# A nanobody against a Bacillus YolD-like protein

The nanobody covers a surface of the Bacillus YolD-like family protein where a helix of charged and oily side chains lies beside a short strand and a loop.

Target sequence, possibly a single domain: MYDSSHKIRGILEDLNKLPKPIVTEDMREQLERSLIYSMQTKEEIDISYYRDGHISNMYINVLHIEPMTKTVYCTDAFGLNTEFKFDELVNIAD

Starting nanobody: EVQLVESGGGLVQAGGSLRLSCAASGSTSNILIMGWYRQAPGKQRVVVASITNGGSTYYSNSVKGRFTISRDNAKNTVYLQMNSLKPEDTAVYYCWLLKLGGDTYWGQGTQVTVSS

Predicted starting complex, target first:
Amino acid sequence: MYDSSHKIRGILEDLNKLPKPIVTEDMREQLERSLIYSMQTKEEIDISYYRDGHISNMYINVLHIEPMTKTVYCTDAFGLNTEFKFDELVNIAD
Amino acid sequence: EVQLVESGGGLVQAGGSLRLSCAASGSTSNILIMGWYRQAPGKQRVVVASITNGGSTYYSNSVKGRFTISRDNAKNTVYLQMNSLKPEDTAVYYCWLLKLGGDTYWGQGTQVTVSS
């Protein structure tokens, strides 16, 4: 069964997608220092991530970095568990 | 390049203690995190504990209160004090570190066997 409204919405969402930003070595190192800072201080940090063609921001507290799966385990501003892959994390220059 | 050498594994009775050590050598500047993983027979490798260069620790729930991780930054060495060992702690224990820039390094593992 097809649904033409869902097909049209899918096409419009594809047209609005951005390519994944390039993350330089310096930007990656800055991100890593911020993740460690959050782990050490238990303070929230503002991160940017690329997911499904969009760049979004979130405040997180970093709990643990899992190197085998390249995953950052954290909590959001409400204390709910969330996670990000390293390659989802980006830094956008102003 | 970094080499990691674990030591301190062995056979111990349930309720006993072991202390693991892991020394890093080679290009050891900017080590951000050191830690321990374990892999029990038939299971995936999972986190046990980690410690940042500033001394902040993380423990899995299964070892919290029984295991203590510590770090000597001058020697680039991480330790895992394992108390109140249970048969469920039987695994190969791997040392691990993360350097600034995202590079990760793993040791070859040391066997810990806890008999009942």

Numbering runs sequentially along each chain, without an antibody scheme. All structures and binding effects here are computed, not measured. Each trial mutates the best nanobody so far, called the parent.

## I33→N + N53→S

Does I33→N + N53→S help or harm binding? It harms it greatly, by prediction, leaving no reliable pose. In CDR1, I33 rests against target I36, M39 and I65, while N53 in CDR2 only grazes target I36 and Q40. Polar asparagine probably suits that oily patch poorly, though the pair cannot be separated.

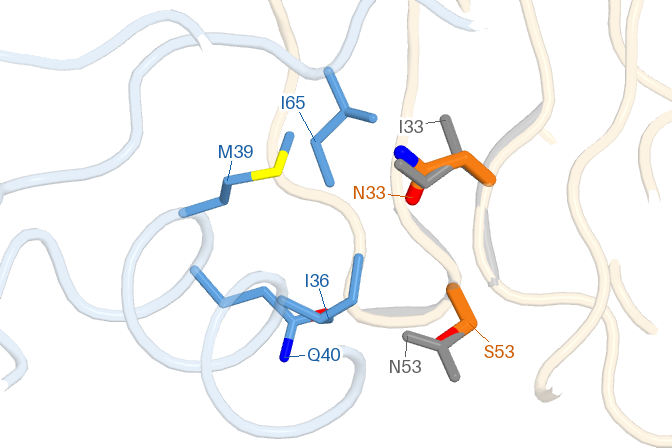
I33→N + N53→S laid onto the parent's pose by target I36, M39, Q40 and I65, with old side chains gray, new ones orange and target residues blue. Here and below, any dashes link polar atoms that lie close in one sampled model; a bond that most other predictions lack is treated as absent in the text.

## G54→L + G101→A

With G54→L + G101→A swapped in, does the nanobody hold on differently? Yes, its predicted hold is far weaker, with no trustworthy pose. The parent's glycines make backbone hydrogen bonds, G54 in CDR2 to target Q40 and G101 in CDR3 to target E32. Either new side chain might crowd or strain its loop.

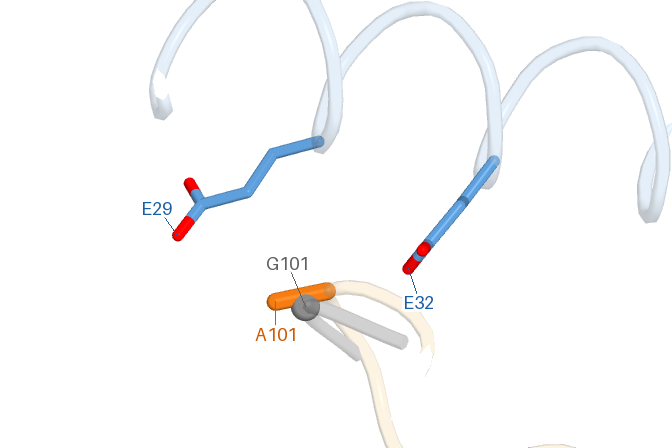
G101→A near target E29 and E32.

## N30→E + L98→W

After N30→E + L98→W, does the nanobody attach better? Yes, in the model it does. Neither original residue touches the target steadily. Now E30 in CDR1 forms a salt bridge with target R33, and W98 in CDR3 reaches target E32, I36, I65 and F86. Charge pairing and a broad ring over oily surface may both contribute. This becomes the parent.

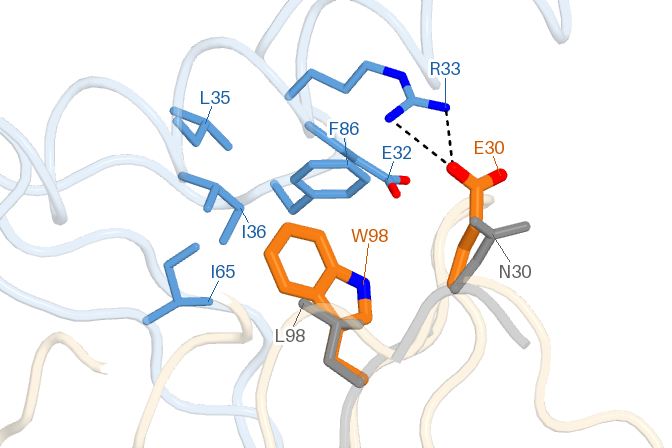
N30→E + L98→W among target E32, R33, I36, I65 and F86.

## G101→A

Is binding gained or reduced with G101→A alone? Neither; the prediction hardly moves. Alanine keeps the backbone bond to target E32 and adds contact with target E29, but the nanobody's L100 and G102 lose their contacts with E32. These changes may cancel, and the parent stays.

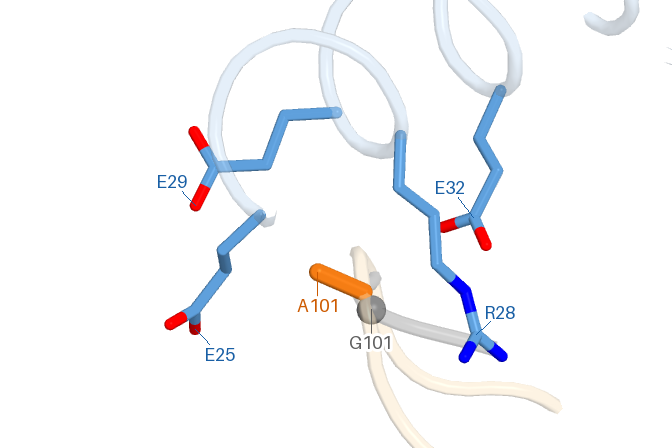
G101→A beside target E25, R28, E29 and E32.

## I33→S

Does I33→S help or harm? It harms predicted binding. Isoleucine touches target I36, M39 and I65, whereas small, polar serine makes no lasting contact. Together with the asparagine trial, this suggests that the position needs hydrophobic bulk.

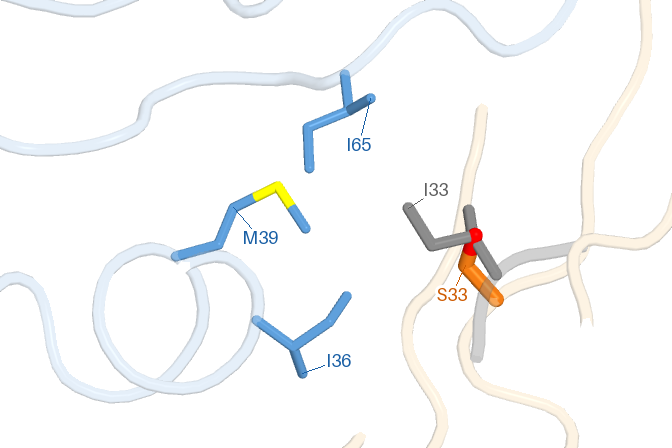
I33→S facing target I36, M39 and I65.

## Y58→L + G102→K

Does the Y58→L + G102→K variant grip any differently? Not really, in the model, so the parent stays. Leucine in CDR2 touches target H64 as tyrosine does. K102 exchanges a backbone bond to target E32 for a salt bridge with target E25. The nanobody's D103 also pairs with target K70, while its I33 loses target I65. Added salt bridges need not bring a net gain.

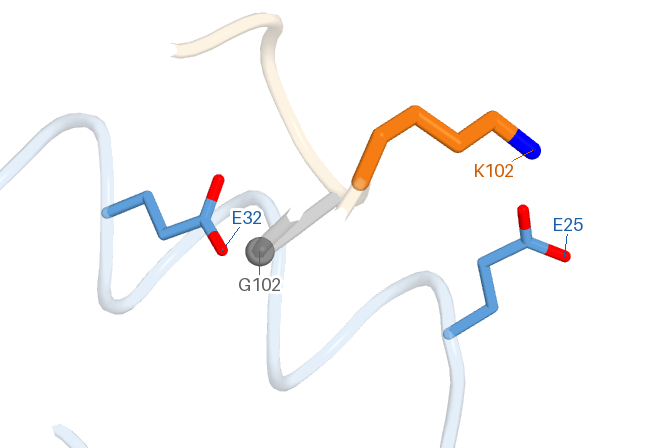
G102→K near target E25 and E32.

## L32→Y + T52→L

Does the nanobody attach better after L32→Y + T52→L? No, it is predicted to attach far less well, and no dependable pose emerges. In the parent, L32 in CDR1 leans on target I36, and T52 in CDR2 hydrogen-bonds to target Q40. Leucine lacks threonine's hydroxyl, and tyrosine may be too bulky; either could be responsible.

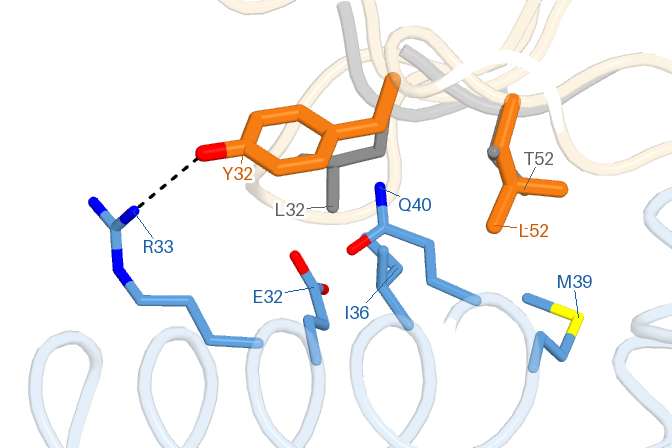
L32→Y + T52→L by target I36, M39 and Q40.

## S50→H + T104→I

Is binding gained or reduced with S50→H + T104→I? Gained, by prediction. S50 in CDR2 has no steady partner, but histidine reaches target H64 and hydrogen-bonds to the backbone of target I65. In CDR3, isoleucine keeps threonine's contact with target P67 and adds target K70. Framework Y37 and V47 gain contacts too. Fuller coverage of the strand and loop plausibly helps, and both mutations are carried forward.

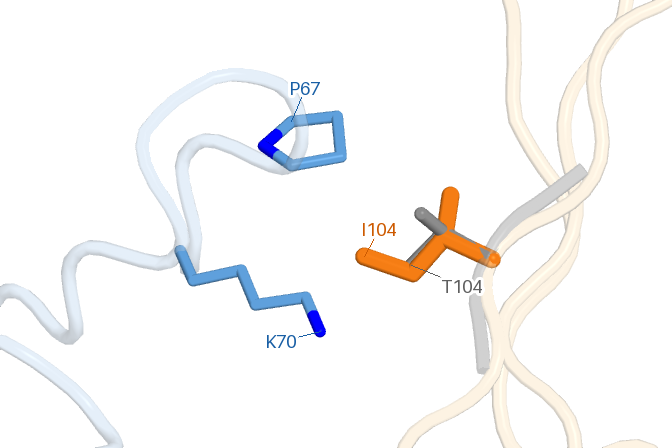
T104→I beside target P67 and K70.

## G101→A

On this parent, does G101→A help or harm? It helps, according to the model, and is kept. Alanine again touches target E29 and retains the backbone bond to target E32, though glycine's bond to target R28 goes. Despite some losses elsewhere, the nanobody's I33 gains target M39, its D103 pairs with target K70, and its I104 reaches target F86.

The same mutation was neutral before H50 and I104 arrived, so its value seems to depend on the surrounding interface.

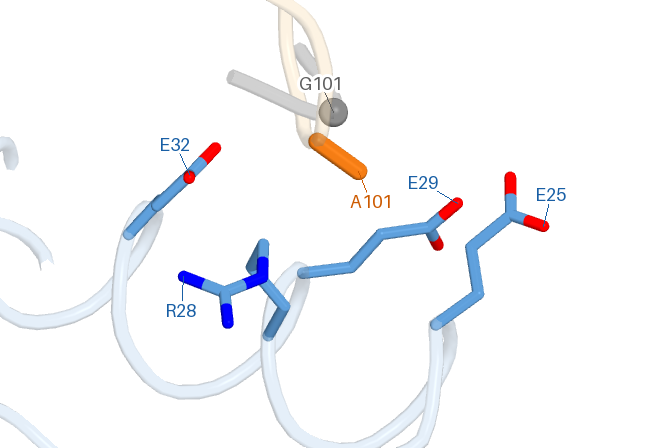
G101→A with target E25, R28, E29 and E32.

## Y58→D + L100→M

With Y58→D + L100→M swapped in, does the hold change? Yes, the computed hold weakens. Methionine in CDR3 preserves leucine's contacts with target E29 and R33. Aspartate, however, loses tyrosine's contact with target H64, and the nanobody's H50 loses H64 as well. Since L58 kept that contact, the short, charged aspartate is the likelier cause.

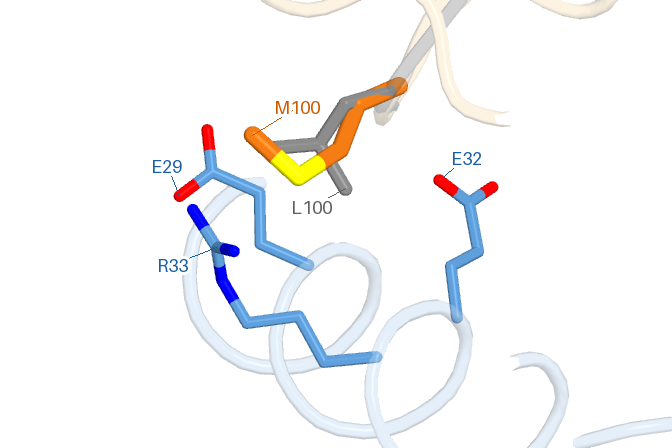
L100→M near target E29, E32 and R33.

## T52→D + L100→F

After T52→D + L100→F, is attachment better? No, it is predicted to be far poorer, without a credible pose. The parent's T52 nestles against target I36, M39 and Q40, and its L100 against target E29 and R33. Burying a charge beside oily residues is probably costly, although phenylalanine's bulk may also matter.

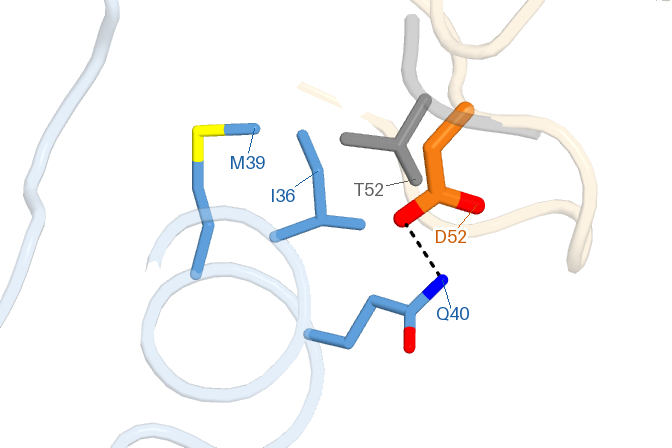
T52→D facing target I36, M39 and Q40.

## L32→A

Is binding gained or reduced with L32→A? Sharply reduced, in the prediction. Alanine still touches target I36, so the local contact explains little. Elsewhere, the nanobody's I33 loses target M39, its Y37 loses its hydrogen bond to target E66, and its E30 approaches the like-charged target E29. Leucine may help seat CDR1 and, through it, the wider interface.

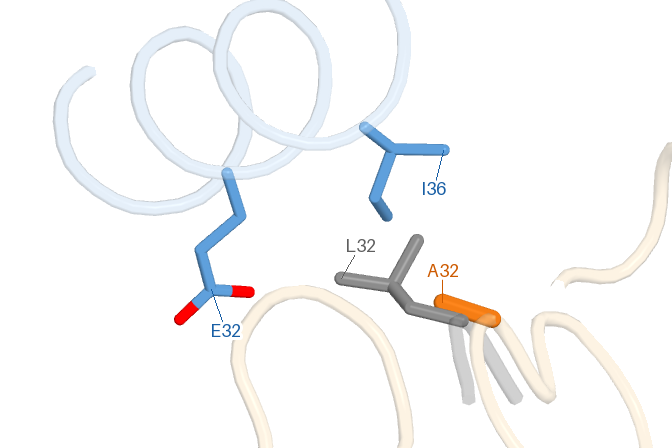
L32→A beside target E32 and I36.

## L100→V + A101→G

Does L100→V + A101→G help or harm? It harms modelled binding. Shorter valine keeps target E29 but no longer reaches target R33. Glycine retains the backbone bond to target E32 but loses E29, and the bridge from nanobody D103 to target K70 disappears. This fits alanine's earlier benefit, though valine may share the blame.

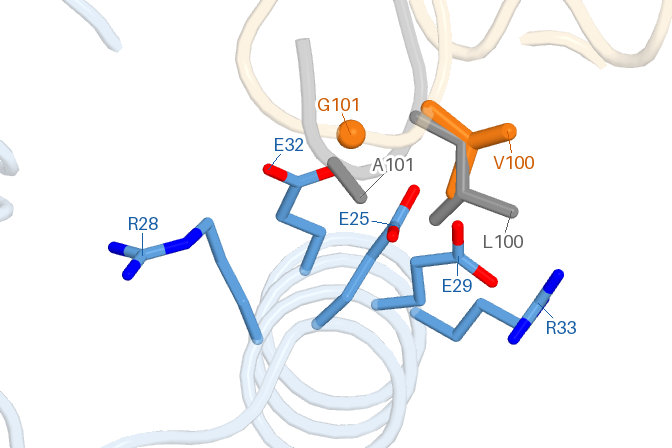
L100→V + A101→G near target E29, E32 and R33.

## G54→W + I104→W

Does the G54→W + I104→W variant hold on differently? Yes, far more weakly, by prediction. W54 lies against the target's own Y37 and Q40 but loses glycine's backbone bond to Q40. W104 keeps target P67 and K70 while trading target F86 for I65. The nanobody's T52 also loses its snug contact with Q40, suggesting that the large rings displace their neighbours.

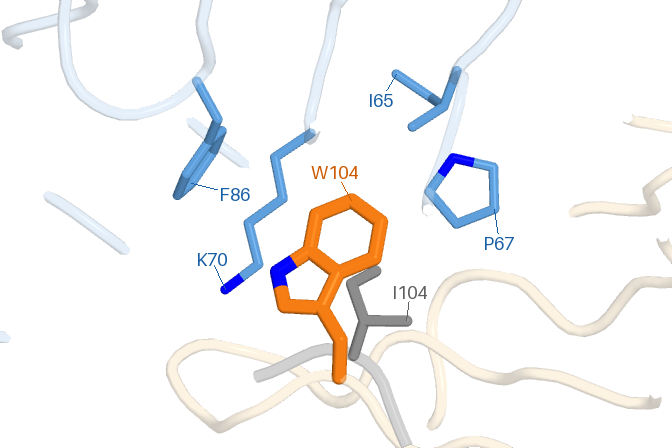
I104→W among target I65, P67, K70 and F86.

## Y58→R + I104→R

Does the nanobody attach better after Y58→R + I104→R? No, the modelled attachment is much worse. R58 still touches target H64. R104 hydrogen-bonds to the backbone of target P67 and M68, but gives up target F86 and brings positive charge beside target K70. The nanobody's I33 also loses target M39 and I65. The new polar bonds apparently cannot repay the lost oily contacts.

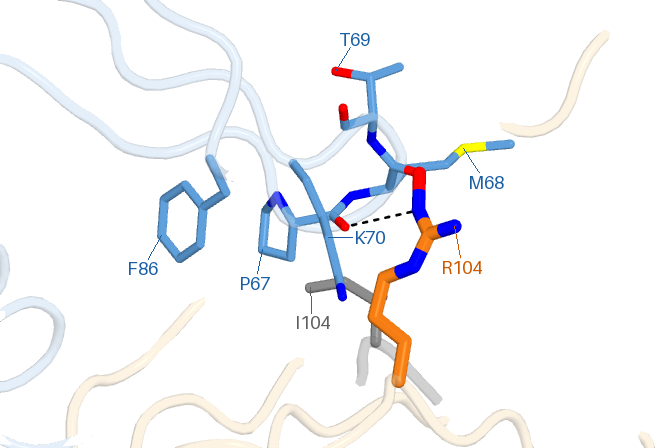
I104→R by target P67, M68, K70 and F86.

## G54→T + W96→Y

Is binding gained or reduced with G54→T + W96→Y? Greatly reduced, as computed. T54 still hydrogen-bonds to target Q40, though no longer through its backbone. In CDR3, the smaller Y96 keeps tryptophan's contact with target P67 but loses target I65. Every replacement of G54 fares badly, hinting that the turn needs glycine, but each comes with another mutation.

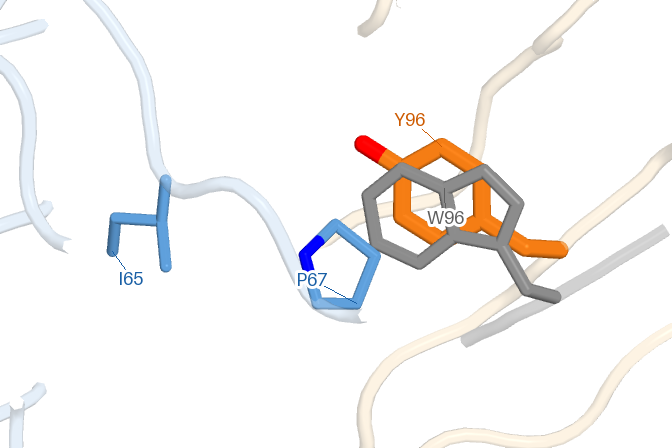
W96→Y beside target I65 and P67.

## What this target wants

The best design carries N30→E + S50→H + L98→W + G101→A + T104→I. It is predicted to bind far better than the start, with a confidently modelled interface.

Final nanobody: EVQLVESGGGLVQAGGSLRLSCAASGSTSEILIMGWYRQAPGKQRVVVAHITNGGSTYYSNSVKGRFTISRDNAKNTVYLQMNSLKPEDTAVYYCWLWKLAGDIYWGQGTQVTVSS

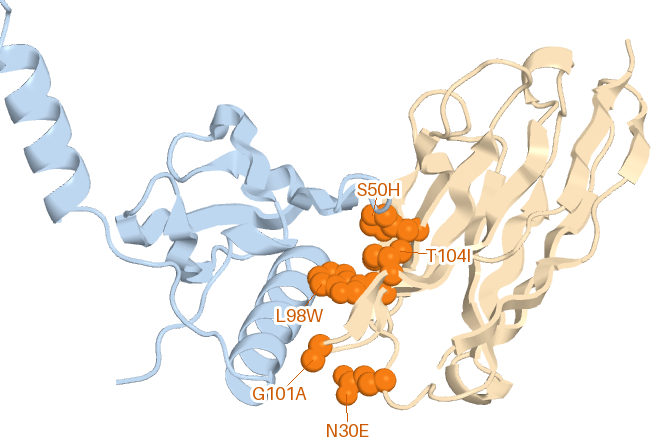
The final complex, with the target pale blue, the nanobody pale orange and side chains that differ from the start as orange spheres.

The predictions favor hydrophobic cover for the target's I36, M39, I65, P67 and F86, supplied by the nanobody's L32, I33, W96, W98 and I104. Single mutations give the clearest support for leucine at 32, isoleucine at 33 and, in the final setting, alanine at 101.

Around that core, they favor nanobody E30 and D103 opposite target R33 and K70, and small T52 and G54 bonding to target Q40. Nanobody H50 and an uncharged, sizeable residue at 58 suit target H64, L100 spans target E29 and R33, and framework Y37 bonds to target E66.

They disfavor shrinking nanobody position 32 or making 33 polar. On the weaker evidence of paired mutations, they also disfavor replacing T52 or G54, charge at 58, a smaller ring at 96, and tryptophan or arginine at 104.